The target is APOPT family protein CG14806, mitochondrial, from Curculionidae.

Target sequence: MVLTLWSSCLRSSRPTARLAKGSKRLAAHQAGSVLLEHPIIVVRDEGAVDLIGPPDARSHLRPIVRGIPKNETDLQRRFRQAADATQEWNQAFWAAHNGSFLLKKAQFVKERTCEAKPQLNADEMSEFYREFLNANWQNHVKYNFEWYRRNFALLGLALRVSLEGRFRLKYMTNSC

Starting minibinder sequence: VHKYIVAIFLHFYLYHKYIFEFELLFKKLRRVKEAGGEDEEEKDKETKQQLQDTHDKFMQMMLVIEDVLIFM

All structures here were computed, and every binding outcome is a prediction drawn from them, not a measurement.

The first step paired Phe12Leu with Leu69Tyr, and the predicted outcome was a loss of binding to the target. In the binder's first helix, Phe12 had made a backbone hydrogen bond to target Tyr148, whereas leucine simply rested against that residue. In the second helix, Tyr69 turned a glancing contact with target Asn151 into a hydrogen bond. Binder Met59 also lost its packing against target Trp94 and His97. The new bond apparently did not offset the losses, and the starting design remained the incumbent, the best design so far.

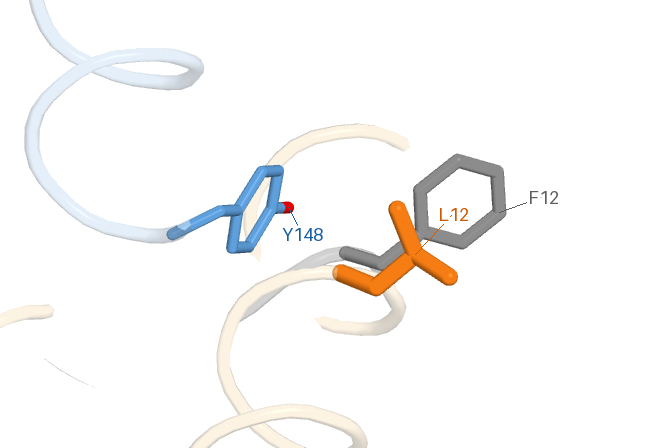
Phe12Leu beside target Tyr148, with the old side chain in gray, the new one in orange and target residues in blue. Here and below, any dashes link polar atoms that lie close in one sampled model; some don't hold up in repeat predictions, and the text doesn't count them.

With Phe26Asp and Leu29Asn, the model appeared to leave the binder far worse at binding. In the first helix, Phe26 had lain against target Ser126, Tyr129, Arg130 and Leu133, and Leu29 against target Ala122 and Asp123. The variant could not be placed reliably on the target, so its contacts were unknown. Small polar side chains are costly to bury and would plausibly cover this patch poorly. Neither replacement was kept.

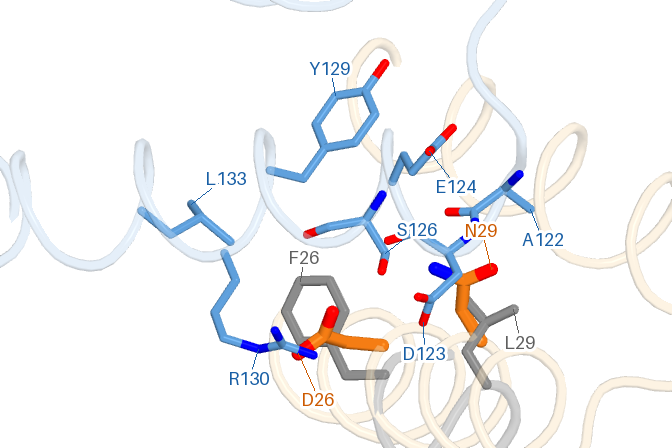
Phe26Asp and Leu29Asn laid onto the incumbent's pose, near target Ala122, Asp123, Ser126, Tyr129, Arg130 and Leu133.

Predicted binding with Met59Ser improved. The methionine, in the second helix, had packed against target Trp94 and His97, while serine only grazed the area around target His60, Trp94 and Asn98. However, the neighboring binder Phe58 now reached Trp94, and binder Tyr15 and Asp44 gained packing against target Asn144 and Ala122, respectively. A smaller side chain may have let the helices settle more comfortably. This variant became the incumbent.

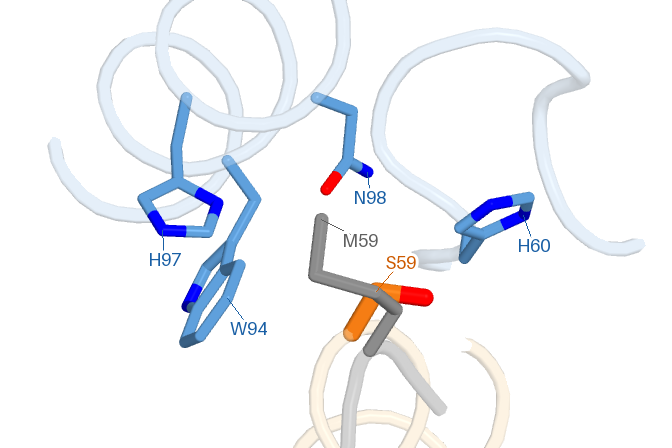
Met59Ser with target His60, Trp94, His97 and Asn98.

Next came Ile8Phe and Phe26Tyr, and there was reason to expect that they made binding weaker. In the first helix, Phe8 kept isoleucine's contacts with target Trp147, Tyr148 and Phe152, adding Asn151 and a backbone hydrogen bond to Tyr148. Tyr26 bonded to the backbone of target Arg130 but gave up Tyr129 and Leu133. Binder Phe58 and Met61 also came away from target Trp94. The added bulk may have disturbed packing elsewhere, though neither replacement could be blamed alone. The incumbent stayed.

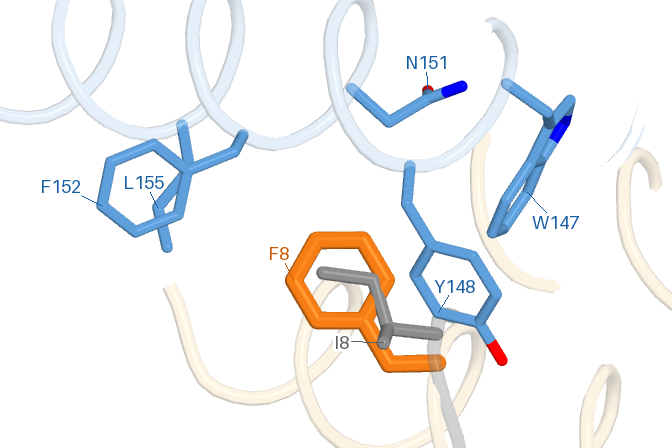
Ile8Phe among target Trp147, Tyr148, Asn151, Phe152 and Leu155.

The sequence containing Ile8Tyr and Phe22Val was predicted to bind far more loosely. Tyr8 retained target Tyr148 and Phe152 but lost Trp147. Farther along the first helix, Phe22 had spanned target Tyr129 and Leu133, while the short valine merely brushed Leu133. Binder Tyr15 also lost target His140. Thinner packing at several points on one helix probably accounted for the drop, and the pair was set aside.

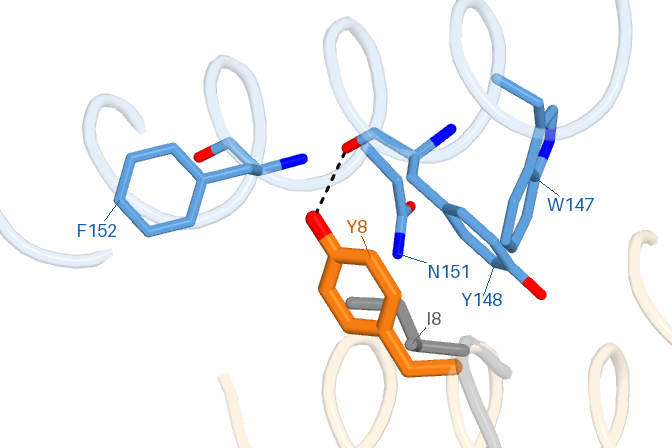
Ile8Tyr with target Trp147, Tyr148, Asn151 and Phe152.

When Asp44Glu and Leu51Ile were made in the second helix, computed binding went down sharply. Asp44 had packed against target Asn121 and Ala122 and hydrogen-bonded to the Ala122 backbone; glutamate, one carbon longer, scarcely met Ala122. Ile51 kept target Tyr129 but lost Ser126, and binder Phe22, Thr47 and Lys48 shed contacts in the same region. Both replacements preserved chemical character, which suggested that length or branching mattered here. Neither was carried forward.

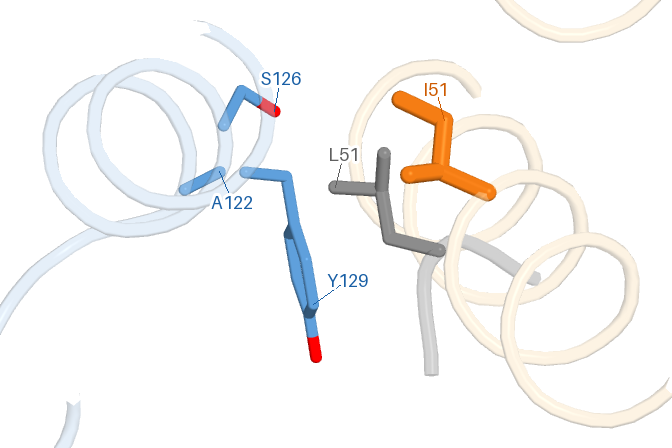
Leu51Ile near target Ala122, Ser126 and Tyr129.

The modeled outcome of Leu29Ala with Lys33Ala was no real change in binding. Late in the first helix, Ala29 still touched target Ala122 and Asp123, as leucine had. Ala33 lay against Asp123 but could not form lysine's salt bridge. Binder Arg30 formed one with Asp123 instead, which may have compensated, since a nearby positive charge can often serve the same acidic partner. The incumbent was unchanged.

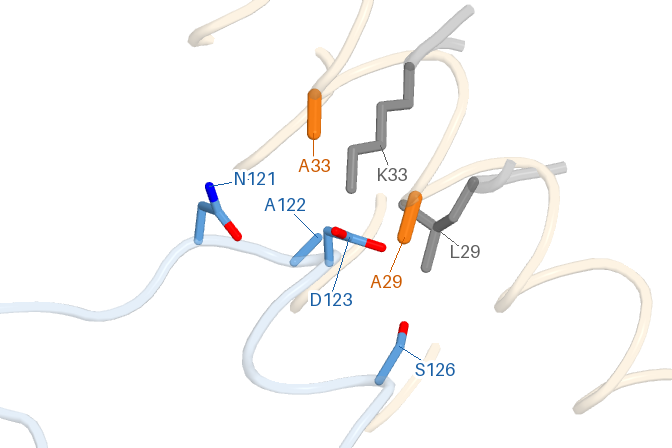
Leu29Ala and Lys33Ala beside target Asn121, Ala122, Asp123 and Ser126.

In the model, Val1Met together with Leu29Ala appeared to leave the binder better at binding. At the binder's amino terminus, the longer, flexible methionine kept valine's contacts with target Leu155 and Leu159 and also reached Ala158. Ala29 again held target Ala122 and Asp123. Elsewhere, binder Ala7 gained target Trp147, while binder Phe26 lost target Leu133. Fuller coverage of the hydrophobic patch by Met1 was a plausible explanation, but neither replacement was tested alone. Both joined Ser59 in the new incumbent.

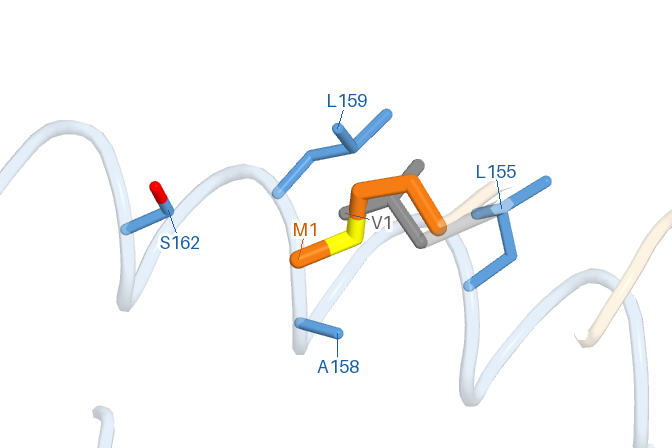
Val1Met with target Leu155, Ala158, Leu159 and Ser162.

Predicted binding with Lys48Ile held. This second-helix lysine had hydrogen-bonded to the backbone of target Leu120 and packed against Asn121 and Ala122. Isoleucine gave up the bond, kept the packing and added target Met125. Extra nonpolar contact seemed to balance the lost polar one, and the incumbent kept its lysine.

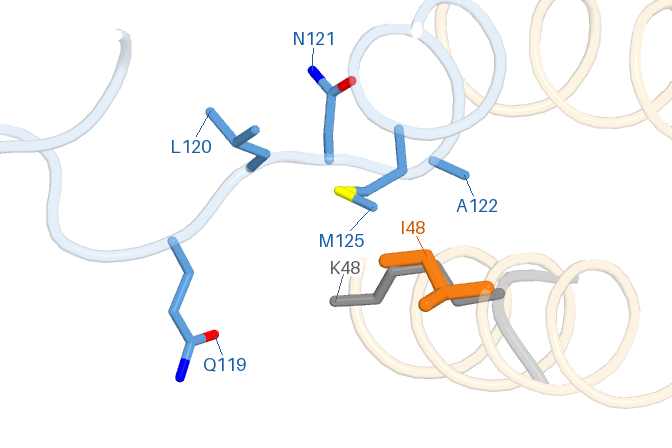
Lys48Ile alongside target Gln119, Leu120, Asn121, Ala122 and Met125.

The next step combined His55Phe and Glu66Gln, giving reason to expect stronger binding. Midway along the second helix, His55 had touched target Phe101 and Tyr129. Phenylalanine kept both and added His97 and Phe132, an aromatic setting likely to suit a larger nonpolar ring. Farther along, Gln66 exchanged glutamate's hydrogen bond to target Asn90 for one to the backbone of target Arg62, and packed against Leu61 and Arg62. Either replacement or both could have supplied the gain, and both entered the incumbent.

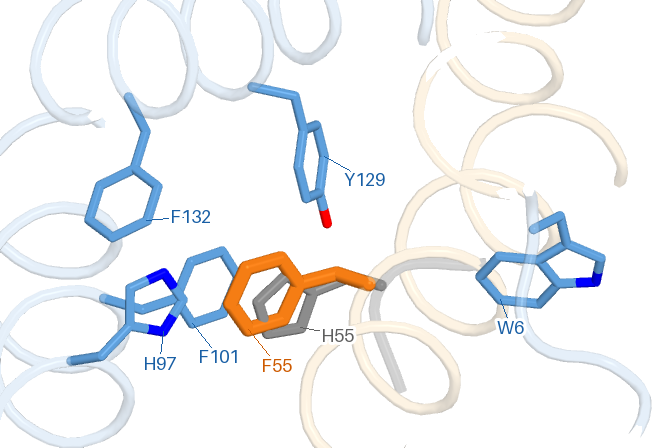
His55Phe among target His97, Phe101, Tyr129 and Phe132.

The sequence containing Glu21Gln and Lys48Leu bound with essentially unchanged tightness in the model. Position 21, in the first helix, had no lasting target contact with either side chain. Leu48 preserved packing against target Asn121, Ala122 and Met125 but lost lysine's hydrogen bonds to Gln119 and the Leu120 backbone. As with isoleucine, those bonds seemed dispensable while the packing remained. The incumbent stood.

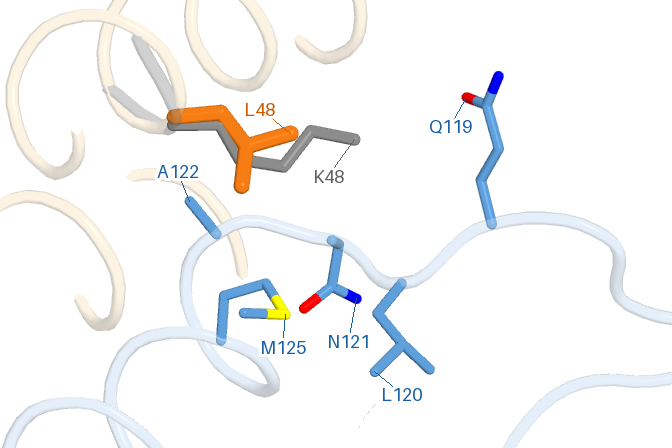
Lys48Leu near target Gln119, Leu120, Asn121, Ala122 and Met125.

When Asp53Glu was made, predicted binding stayed put. Neither acid at this second-helix position engaged the target steadily, and no other contacts changed. The same lengthening had removed a hydrogen bond at binder position 44, but here there was apparently no fit to disturb. The replacement was not kept.

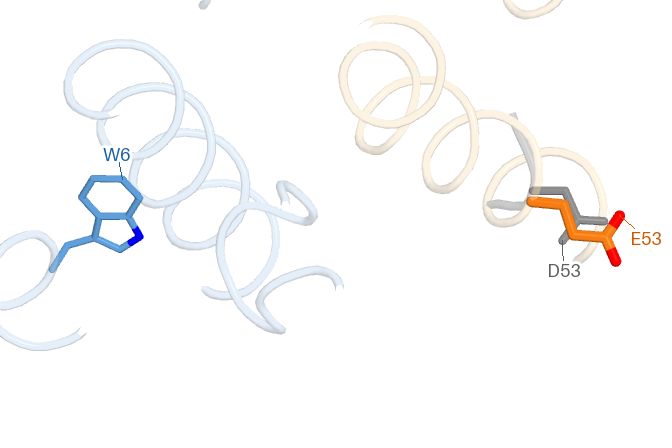
Asp53Glu shown with target Trp6.

The computed outcome of Asp53Leu with Phe71Tyr was no appreciable change in binding. Leu53, like aspartate, found no consistent partner on the target. Near the end of the second helix, Phe71 had only skimmed target Arg62, and tyrosine similarly skimmed target Ile52. Both positions seemed too peripheral for these changes to matter, and the incumbent remained.

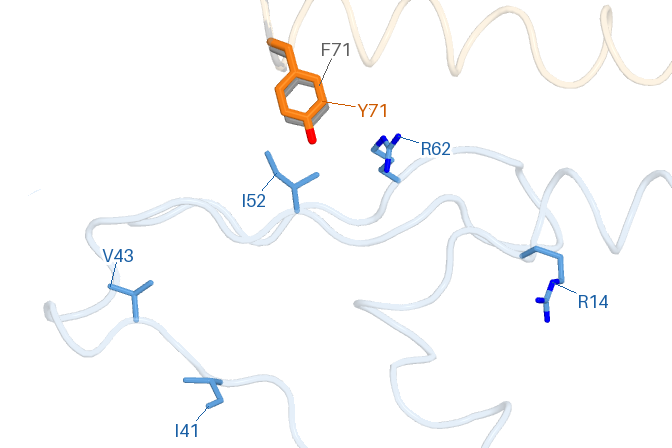
Phe71Tyr with target Ile41, Val43, Ile52 and Arg62.

In this model, Phe22Asn appeared to leave the binder much worse at binding. Asparagine still met target Leu133 but lost the ring's contact with Tyr129. Along the same helix, binder Tyr4 lost a backbone hydrogen bond to target Asn151, and Ala7 and Tyr15 parted from target Trp147 and His140, respectively. This lone replacement, consistent with the earlier valine variant, suggested that a large hydrophobic ring here helped seat the whole helix. Phe22 stayed.

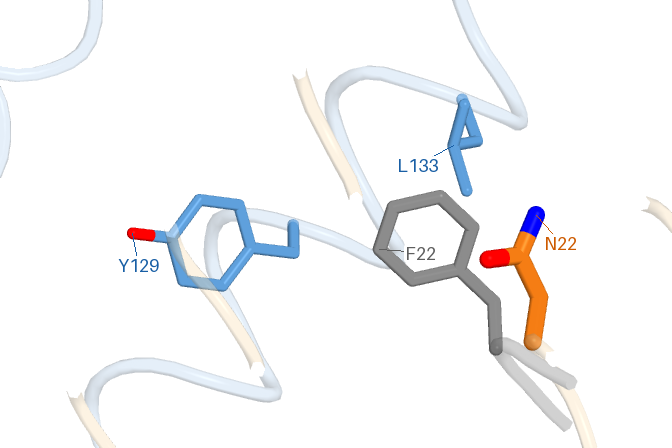
Phe22Asn beside target Tyr129 and Leu133.

Modeled binding with Tyr15Phe and Phe26Tyr held steady. In the first helix, Phe15 kept target His140 and Asn144 and added Trp137, so the hydroxyl seemed unnecessary for packing. Tyr26 retained target Ser126, Tyr129 and Arg130 and bonded to the Arg130 backbone. This hinted that Ile8Phe had been the larger burden when paired with Phe26Tyr, although the incumbent had changed since then. Neither replacement was adopted.

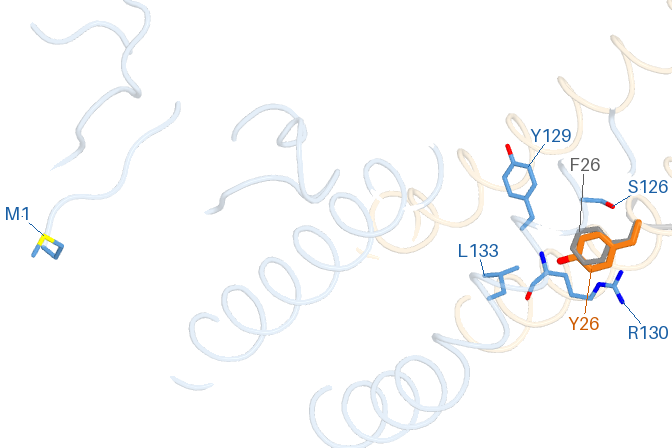
Phe26Tyr with target Ser126, Tyr129, Arg130 and Leu133.

When Thr54Tyr was made in the second helix, predicted binding went down. Neither side chain had a stable target contact, so local contacts did not explain the result. Elsewhere, binder Phe22 lost target Tyr129, binder Gln52 lost target Phe101, and binder Tyr4 lost its bond to target Asn151. The bulky ring may have shifted the helices indirectly. The incumbent kept threonine.

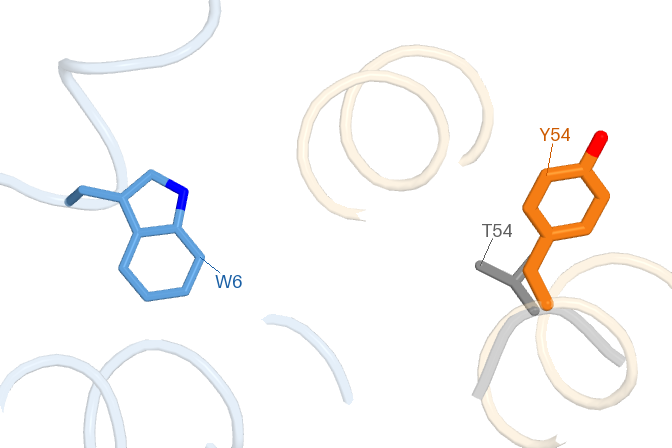
Thr54Tyr shown with target Trp6.

The best design overall carried Val1Met, Leu29Ala, His55Phe, Met59Ser and Glu66Gln. It was predicted to bind far better than the starting sequence, and its interface was modeled with confidence.

Final sequence: MHKYIVAIFLHFYLYHKYIFEFELLFKKARRVKEAGGEDEEEKDKETKQQLQDTFDKFSQMMLVIQDVLIFM

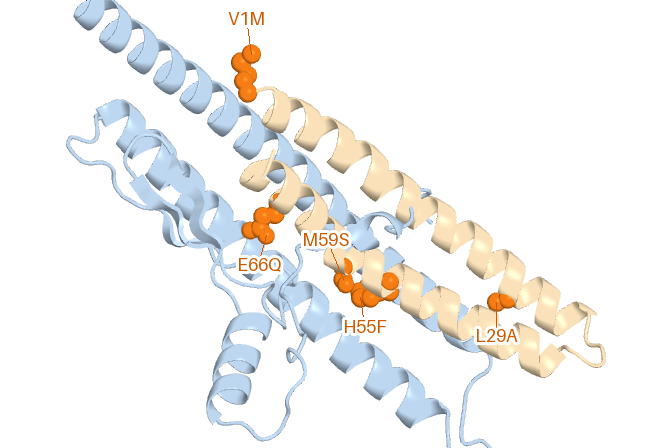
The whole final complex, with the target in pale blue, the binder in pale orange and the side chains that differ from the start as orange spheres.

For this target, the predictions favored a binder that surrounded target Tyr129 with hydrophobic side chains: rings at binder positions 22, 26 and 55, and leucine at 51. The evidence was clearest for Phe22. A second patch, from target Trp147 to Leu159, was covered by binder Met1, Tyr4, Ile8, His11, Met62 and Ile65. Near target Trp94, small serine was preferred to methionine at binder position 59, leaving its neighbors to do the packing.

The favored design also placed polar groups precisely, with binder Asp44 and Gln66 bonding to the target backbone at Ala122 and Arg62, and a positive side chain at binder position 30 or 33 facing target Asp123. Alanine sufficed at binder position 29, lysine, isoleucine and leucine all served at 48, and 21, 53 and 71 tolerated the replacements tried.

The predictions argued against a small or polar residue at binder position 22 and against tyrosine at 54. With less certainty, because the replacements came in pairs, they also disfavored aromatic rings at 8, small polar residues at 26 and 29, glutamate at 44 with isoleucine at 51, and leucine at 12 with tyrosine at 69.